# A nanobody against an acetolactate synthase small subunit

The target is the small subunit of acetolactate synthase from Thermoflavimicrobium, or possibly one domain of it.

Target sequence: MRHTVELLMKNKTTALSRVLGLYTRRGLEIDQLTFNEMENPELSHMSITMKCDPSVLDQMVKLLDKQIDVLQVQKV

Starting nanobody: EVQLQASGGGFVQPGGSLRLSCAASGATFNILENGWFRQAPGKEREFVSAIYILFGDLHYYADSVKGRFTISRDNSKNTVYLQMNSLRAEDTATYYCAWTKLGGGGGVKSYWGQGTQVTVSS

Structure prediction before any mutation:
């Protein structure tokens, strides 16, 4: 089943890399990814879609929420 | 399409207060960012404050305005406010509101209002 999370995060390539590393480290495959600069240049929006069980989704939301460069995470 | 009208600017003495309003009309759903920005003569436009709606109404402020400015939203009026207290000469600028909307396919689009002038002078 496909699940999407939305992120508000720092607008830095290193932040993007760390977020993607969480998926890589767990062997998770992303179906769709967008990364968009906001009008506030310090922040970016990121959308990540993957096929996973709801328990995996909940684990990823908790991990993402703990990242220093991720301000908020929301399930869609 | 979203149309924005900013208002509430004016002349105040240092230490004074003003409240800016940004009223929206049109398709005002899927908003990610309700932002206020300002531009002083000869300077680049800078971020002032925003509400990030899809993320549980996170209020965010530039360091230069923290503790003096307060952003708020009234959904019933599709309006975002910027309460500016303890105004300083360096707050003098044209203030703009911009709303950023999440589109299909995960992209974003921003809509800008016309500016409202704030002048802080003794």
């Amino acid at each position: 089943m496909r699940h999407t999370v939305e992120l508000l995060m720092k607008n830095k390539t290193t932040a993007l890399s760390r977020v993607l590393g969480l998926y890589t480290r767990r062997g998770l495959e992303i179906d769709q990814l967008t990364f968009n600069e906001m009008e506030n240049p310090e922040l970016s929006h990121m959308s990540i879609t993957m096929k996973c069980d709801p328990s995996v989704l909940d684990q990823m939301v908790k991990l993402l929420d703990k990242q220093i460069d991720v301000l908020q995470v929301q399930k869609v | 399409e979203v149309q924005l009208q900013a208002s509430g600017g004016g002349f105040v003495q240092p230490g004074g207060s003003l409240r800016l309003s940004c009223a929206a009309s049109g398709a005002t759903f899927n908003i990610l960012e309700n932002g206020w920005f300002r531009q002083a003569p000869g300077k680049e436009r800078e971020f002032v404050s925003a509400i990030y709606i899809l993320f549980g109404d996170l209020h965010y402020y530039a360091d230069s305005v923290k503790g003096r400015f307060t952003i708020s939203r009234d959904n019933s009026k599709n309006t975002v406010y910027l309460q500016m207290n303890s105004l300083r000469a360096e707050d003098t600028a044209t203030y703009y509101c911009a709303w950023t909307k999440l589109g299909g396919g995960g992209g974003v689009k921003s809509y800008w209002g016309q500016g409202t002038q704030v002048t802080v002078s003794s």

Residues are numbered sequentially along each chain, without an antibody numbering scheme. All structures and binding changes here are a computational model's predictions; none has been observed in an experiment.

The starting design sits against several target strands and the loop running from target M38 to E42. Binder E33, in CDR1, hydrogen bonds to that loop's backbone, while binder F37, F47, S110 and W112 gather around target E39 and N40. CDR2 lies over target L8, L43, L71 and Q72, and CDR3 meets the strand carrying target T34 and N36. Each variant is built on the best design so far and compared with it.

## CDR2 and CDR3 against the strands

What does L54I do in CDR2, where the binder's leucine only grazes target Q74? The modelled interaction gets stronger, and L54I is carried forward. Isoleucine makes the same faint contact, and binder Y60 loses its hydrogen bond to target K10, so the contacts do not explain the gain.

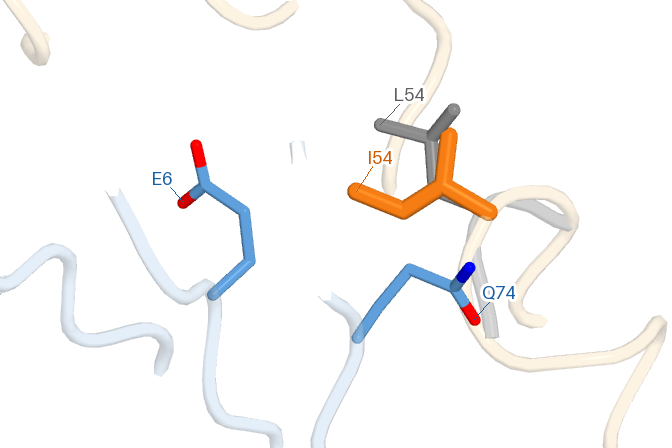
L54I near target E6 and Q74, with the old side chain gray, the new one orange and target residues blue. Only one of the repeated predictions is pictured each time, with dashes for its possible hydrogen bonds; the text counts only contacts that most of the models share.

What happens with V108L in CDR3, where the binder's valine rests on target N36? The modelled interaction gets weaker, so valine stays. Leucine also reaches target M38, but among other shifts, binder L32 loses contact with that methionine and binder G106 loses its backbone hydrogen bond to target T34. The longer side chain may crowd its neighbors in this setting.

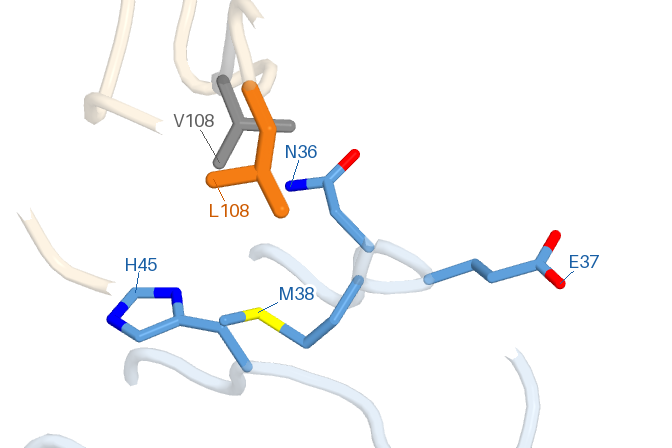
V108L beside target N36, E37, M38 and H45.

How does L58I/L102I/V108G fare, replacing binder residues that lie against target L71, H45 and N36, respectively? The modelled interaction becomes much weaker. Binder I58 moves to target Q72, I102 has no steady partner, and G108 hardly reaches target N36. Thinner packing is a plausible cause, though no one replacement can be blamed.

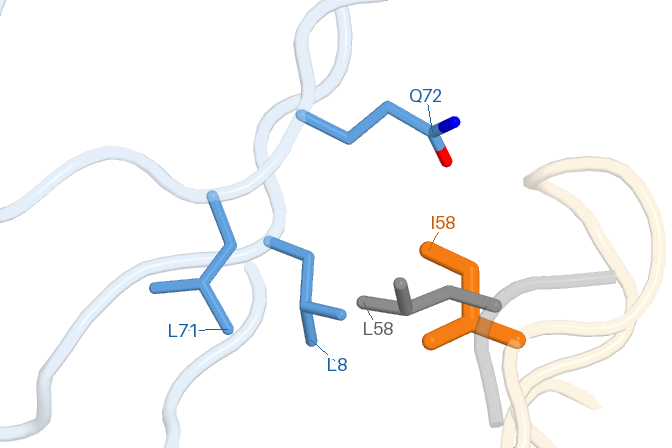
L58I with target L8, L71 and Q72.

What about G106H, at a CDR3 glycine whose backbone hydrogen bonds to target T34 and N36? This weakens the modelled interaction. Histidine makes no lasting contact with the target, which suggests that its ring is hard to accommodate while the backbone lies close to the strand.

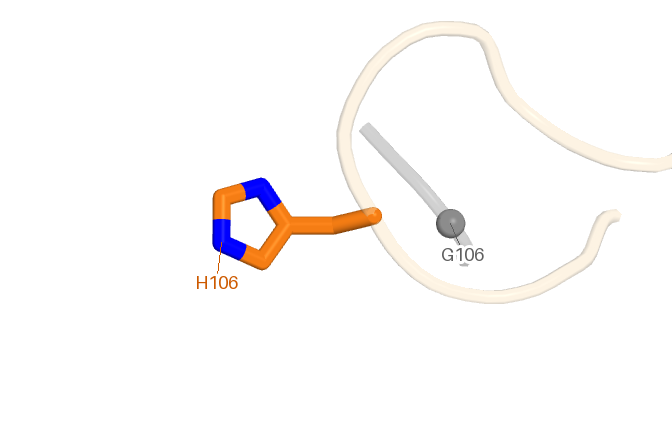
G106H, with the old binder laid onto the new pose and no target residue close enough to draw.

Consider Y52R/F55L/G106I: what follows when both CDR2 and CDR3 change? Binder Y52 covers target L8, M38 and L43 and hydrogen bonds to target N40. Binder F55 lies across target E6, L7, L8, Q72 and Q74, and G106 bonds to the strand. The modelled interaction is far weaker, and the binder cannot be placed reliably. Putting a charge on a hydrophobic patch or bulk beside the strand could each contribute.

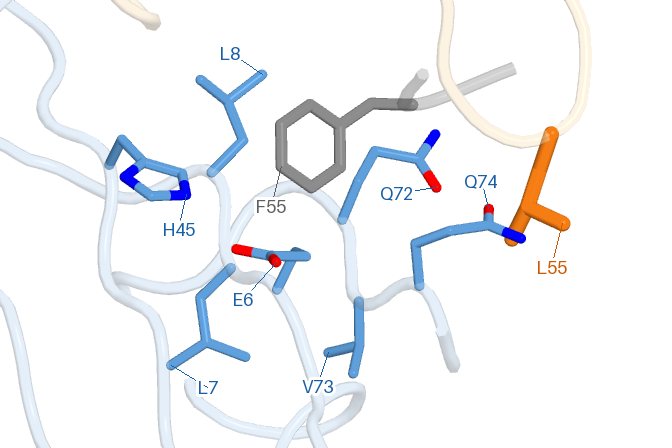
F55L near target E6, L7, L8, H45, Q72, V73 and Q74, with the variant laid onto the earlier design's pose.

What comes of L58K/G106H/S110T? Binder L58 touches target L71, G106 bonds to target T34 and N36, and S110, in CDR3, hydrogen bonds to target E39. The modelled interaction weakens sharply. Threonine's hydroxyl preserves the bond to target E39, but lysine only skims target Q72 and histidine again has no steady contact. The cost probably comes from binder positions 58 and 106.

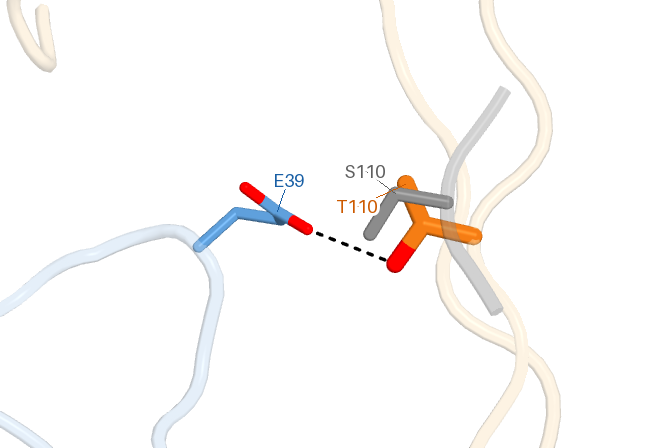
S110T beside target E39.

## Around the target's M38 loop

How does the binder respond to Y52Q/G107N/V108Q? These polar replacements take out the tyrosine over target L8, M38 and L43, a CDR3 glycine barely reaching target N36, and the valine resting on that asparagine. The result is a much weaker modelled interaction, with no dependable pose. Lost hydrophobic cover may be responsible, but the effects cannot be separated.

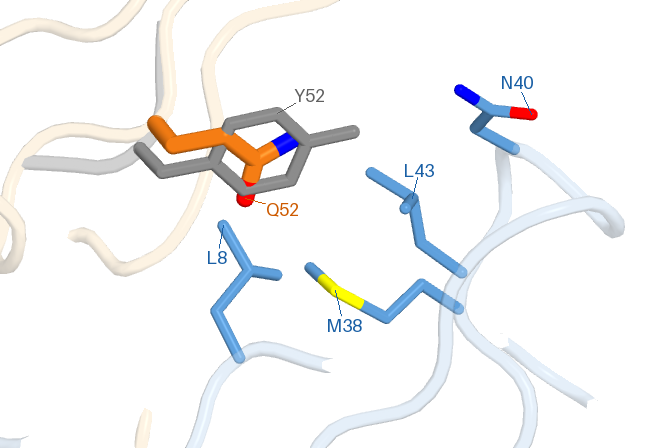
Y52Q with target L8, M38, N40 and L43.

What does E33A do in CDR1, where the binder's glutamate touches target M38 and N40 and hydrogen bonds to the backbone of target E39 and N40? The modelled interaction gets far weaker, and the binder's position becomes uncertain. A carboxylate can accept hydrogen bonds from backbone NH groups, which alanine's methyl cannot do. The glutamate therefore appears to anchor the target loop.

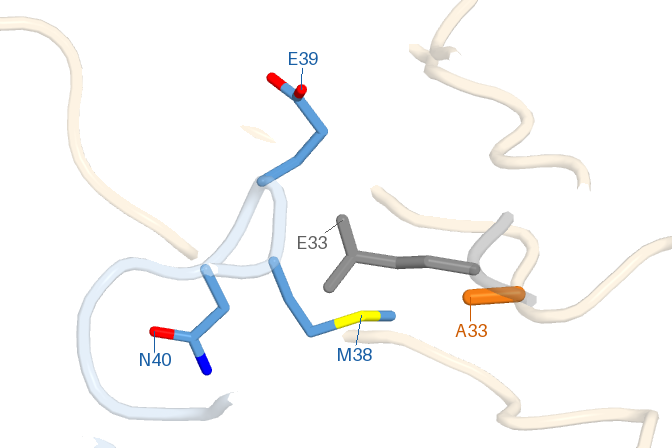
E33A beside target M38, E39 and N40.

## CDR2 at the target's Q72 strand

What happens when F55S removes the binder's ring from target E6, L7, L8, Q72 and Q74? The modelled interaction strengthens, and F55S joins L54I in the best design so far. Serine touches only target Q74, but neighboring binder I54 now meets target L8 and makes a backbone hydrogen bond to target Q72. The smaller residue seems to let CDR2 settle against the strand, so a side chain with broad contacts can still be in the way.

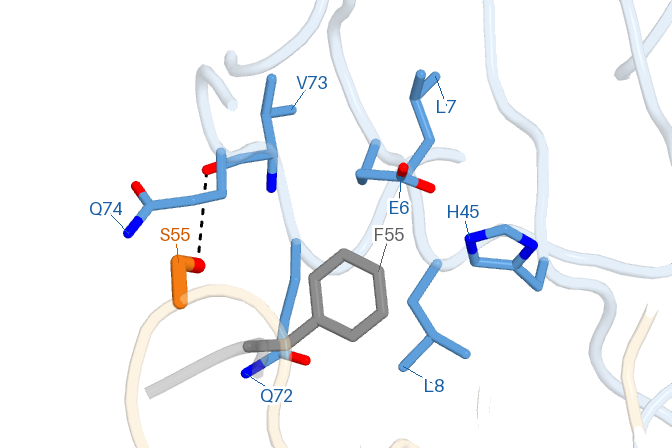
F55S with target E6, L7, L8, H45, Q72, V73 and Q74.

## The face around target M38, N36 and H45

How does T100I fare, at a CDR3 threonine lying against target M38? The modelled interaction is much weaker. Isoleucine keeps that contact and adds one with target E39, so the contacts alone do not account for the drop. A larger, nonpolar group may be a poor neighbor for the target's carboxylate.

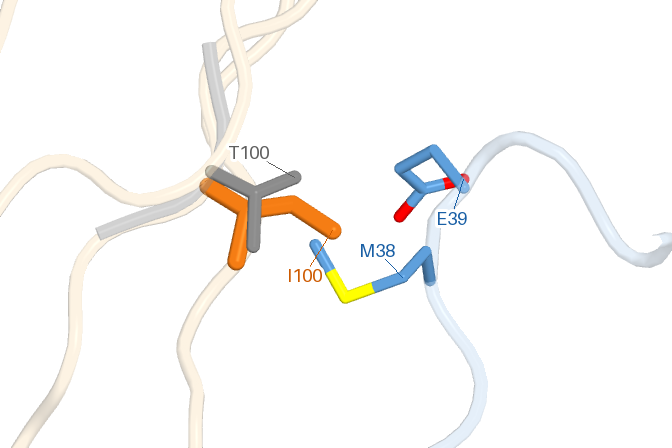
T100I beside target M38 and E39.

What about L32V, shortening a CDR1 leucine that touches target M38 and H45? The modelled interaction is essentially unchanged, and leucine stays. Valine scarcely reaches target M38, but binder L102 comes against target H45, which may compensate.

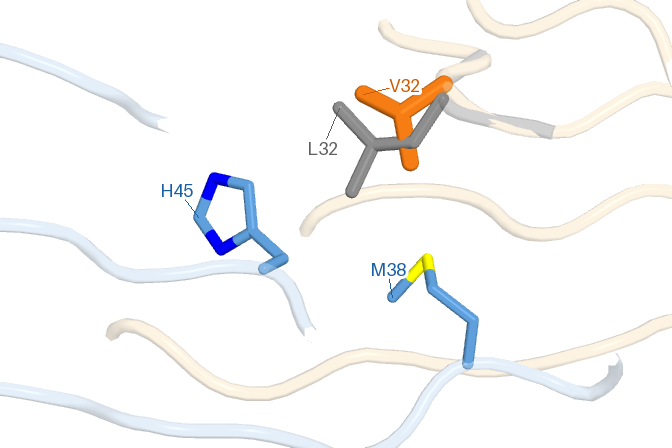
L32V near target M38 and H45.

What follows from L58G/G106N/V108T? At this point binder L58 covers target L71 and Q72, G106 bonds to target T34 and N36, and V108 touches target N36 and M38. The modelled interaction weakens greatly. Only faint contacts remain: glycine with target Q72, asparagine with target N36 and threonine with target M38. Loosening both CDR2 and CDR3 probably explains the loss.

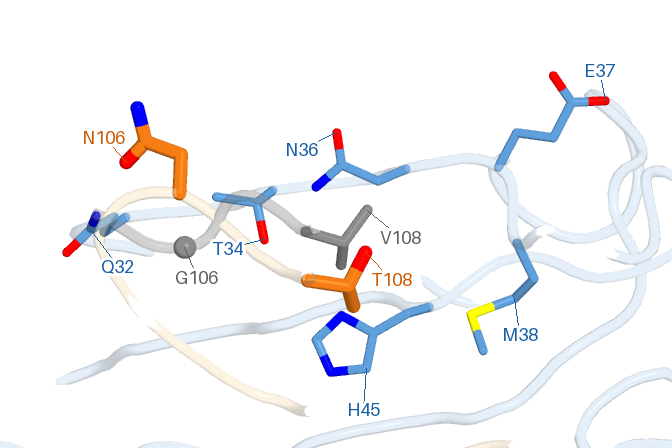
V108T and G106N with target Q32, T34, N36, E37, M38 and H45.

## The glycine stretch of CDR3

What does G105S do, where the binder's glycine just brushes target Q32 and T34? The modelled interaction holds level, and the replacement is not kept. Serine brushes the same residues, as might be expected at the fringe of an interface.

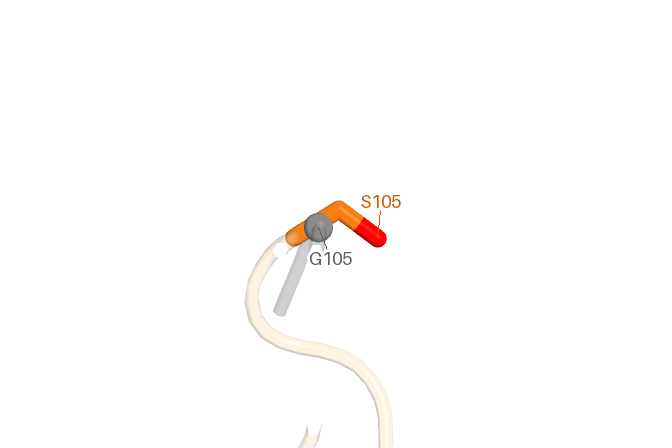
G105S, with no target residue close enough to draw.

And G106S, at the binder glycine that hydrogen bonds to target T34 and N36? There is no real change in the modelled interaction, so glycine remains. Serine preserves the backbone bonds and rests against target T34. A small side chain apparently fits where histidine did not.

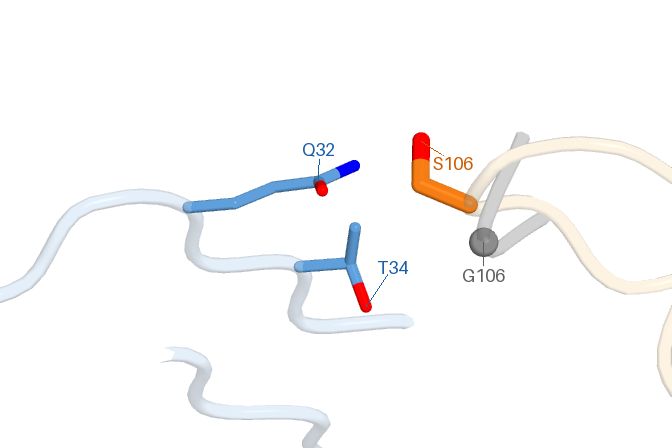
G106S beside target Q32 and T34.

How does Y52L/G105Y/G106R fare? It replaces the binder tyrosine spanning target L8, M38, N40 and L43, the glycine near target Q32 and T34, and the glycine bonded to target T34 and N36. The modelled interaction gets far weaker, and no trustworthy pose emerges. Leucine cannot supply tyrosine's hydrogen bond, and arginine may obstruct the strand contact, but neither is tested alone.

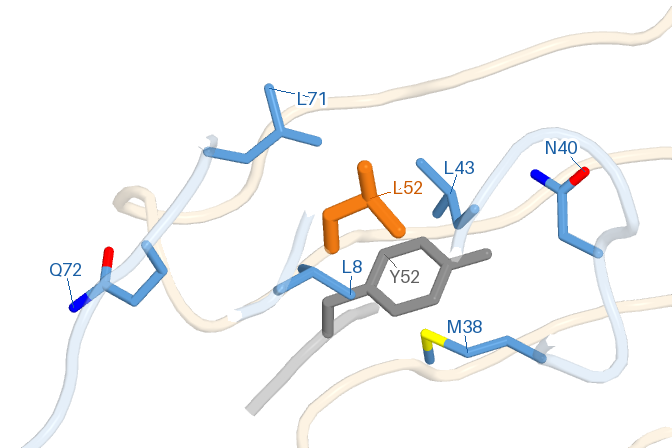
Y52L with target L8, M38, N40, L43, L71 and Q72.

What comes of G107L, at a binder glycine in slight contact with target N36? The modelled interaction stays about the same, and leucine is not adopted. It barely reaches target N36 either, so its added bulk seems to find little to cover.

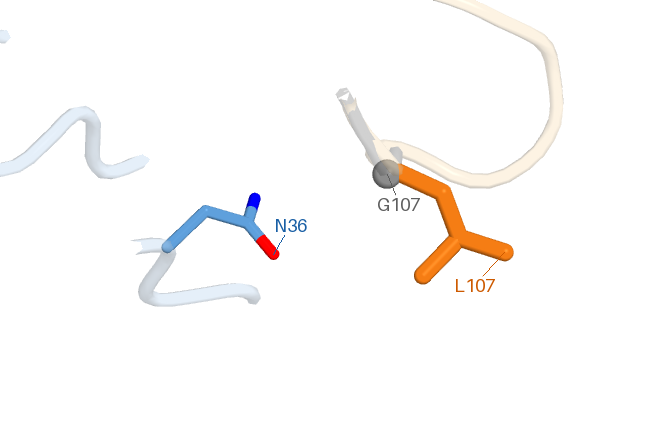
G107L near target N36.

## Side chains over the target's hydrophobic residues

What happens with L32V/N34L/V108L? Binder L32 touches target M38 and H45, binder N34 in CDR1 has no steady target contact, and binder V108 lies on target N36 and M38. The modelled interaction gets stronger, and all three replacements are carried forward. Binder L108 now spans target N36, M38 and H45, and binder L102 also meets target H45. Binder V32 barely reaches the target, L34 stays clear of it, and G106 loses its bond to target T34.

Earlier, V108L alone weakened the modelled interaction and L32V alone made no difference. Shortening binder residue 32 may make room for the leucine, but N34L or the intervening F55S could also matter.

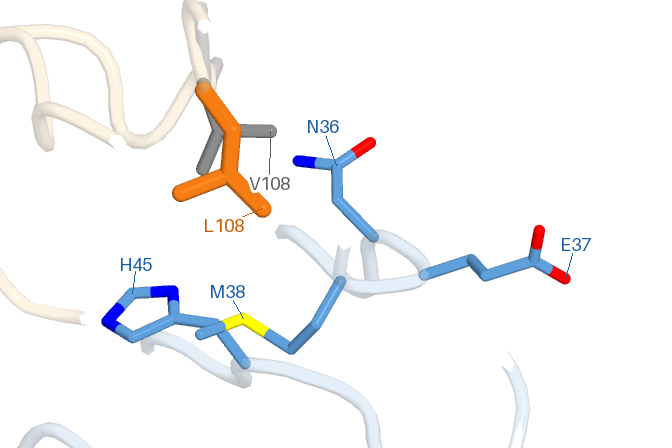
V108L, from the combined variant, with target N36, E37, M38 and H45.

What does Y52E do to a binder site that covers target L8, M38 and L43 and hydrogen bonds to target N40? The modelled interaction becomes much weaker, with no reliable placement of the binder. Because this replacement comes alone, it supports the idea that the patch needs tyrosine's broad ring or its hydroxyl, and is ill suited to a buried charge.

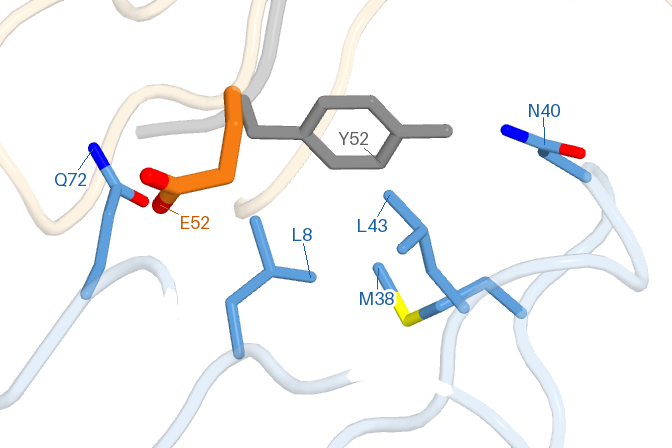
Y52E near target L8, M38, N40, L43 and Q72, with the variant laid onto the earlier design's pose.

How does L58I fare alone, where the binder's leucine lies on target L71 and Q72? The modelled interaction gets weaker, and leucine stays. Isoleucine keeps the same partners and binder Y60 gains target L71, but binder I54 loses target L8. Branching closer to the backbone may disturb how CDR2 sits.

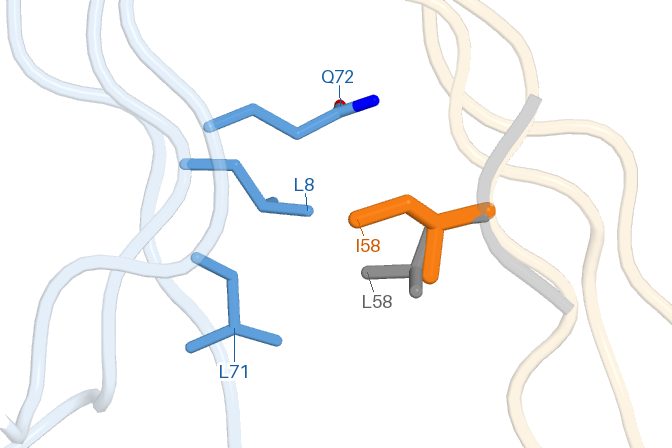
L58I alone, beside target L8, L71 and Q72.

## The resulting design and what the target wants

The best design overall carries L32V/N34L/L54I/F55S/V108L. Its modelled interaction is much stronger than the starting design's, and its interface is predicted with confidence.

Final sequence: EVQLQASGGGFVQPGGSLRLSCAASGATFNIVELGWFRQAPGKEREFVSAIYIISGDLHYYADSVKGRFTISRDNSKNTVYLQMNSLRAEDTATYYCAWTKLGGGGGLKSYWGQGTQVTVSS

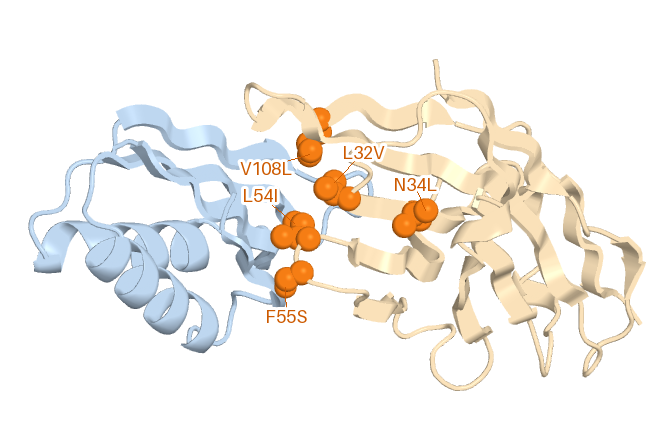
The final complex, with the target pale blue, the binder pale orange and side chains that differ from the start shown as orange spheres.

The predictions favor a firm hold on the target's M38 loop. Binder E33 supplies a carboxylate for the loop's backbone, and Y52 supplies a ring over target L8, M38 and L43 and a hydroxyl for target N40. Binder S110 hydrogen bonds to target E39, with F37 and W112 alongside, while Y60 bonds to target K10 and E42.

In CDR2, the predictions favor isoleucine at 54, a small serine at 55 and leucine at 58. With these, the backbone of binder residues 54 to 56 hydrogen bonds to target Q72. In CDR3, they favor glycine or serine at 106, close to target N36. Leucine at 108 suits target N36, M38 and H45, but is favored only in a design that also has V32, L34 and S55. The single replacements at binder 105 and 107 make little difference.

The changes to avoid, on these predictions, are removing binder E33 or Y52, putting a bulky residue at 106, enlarging T100 to isoleucine and replacing L58, even with its isomer.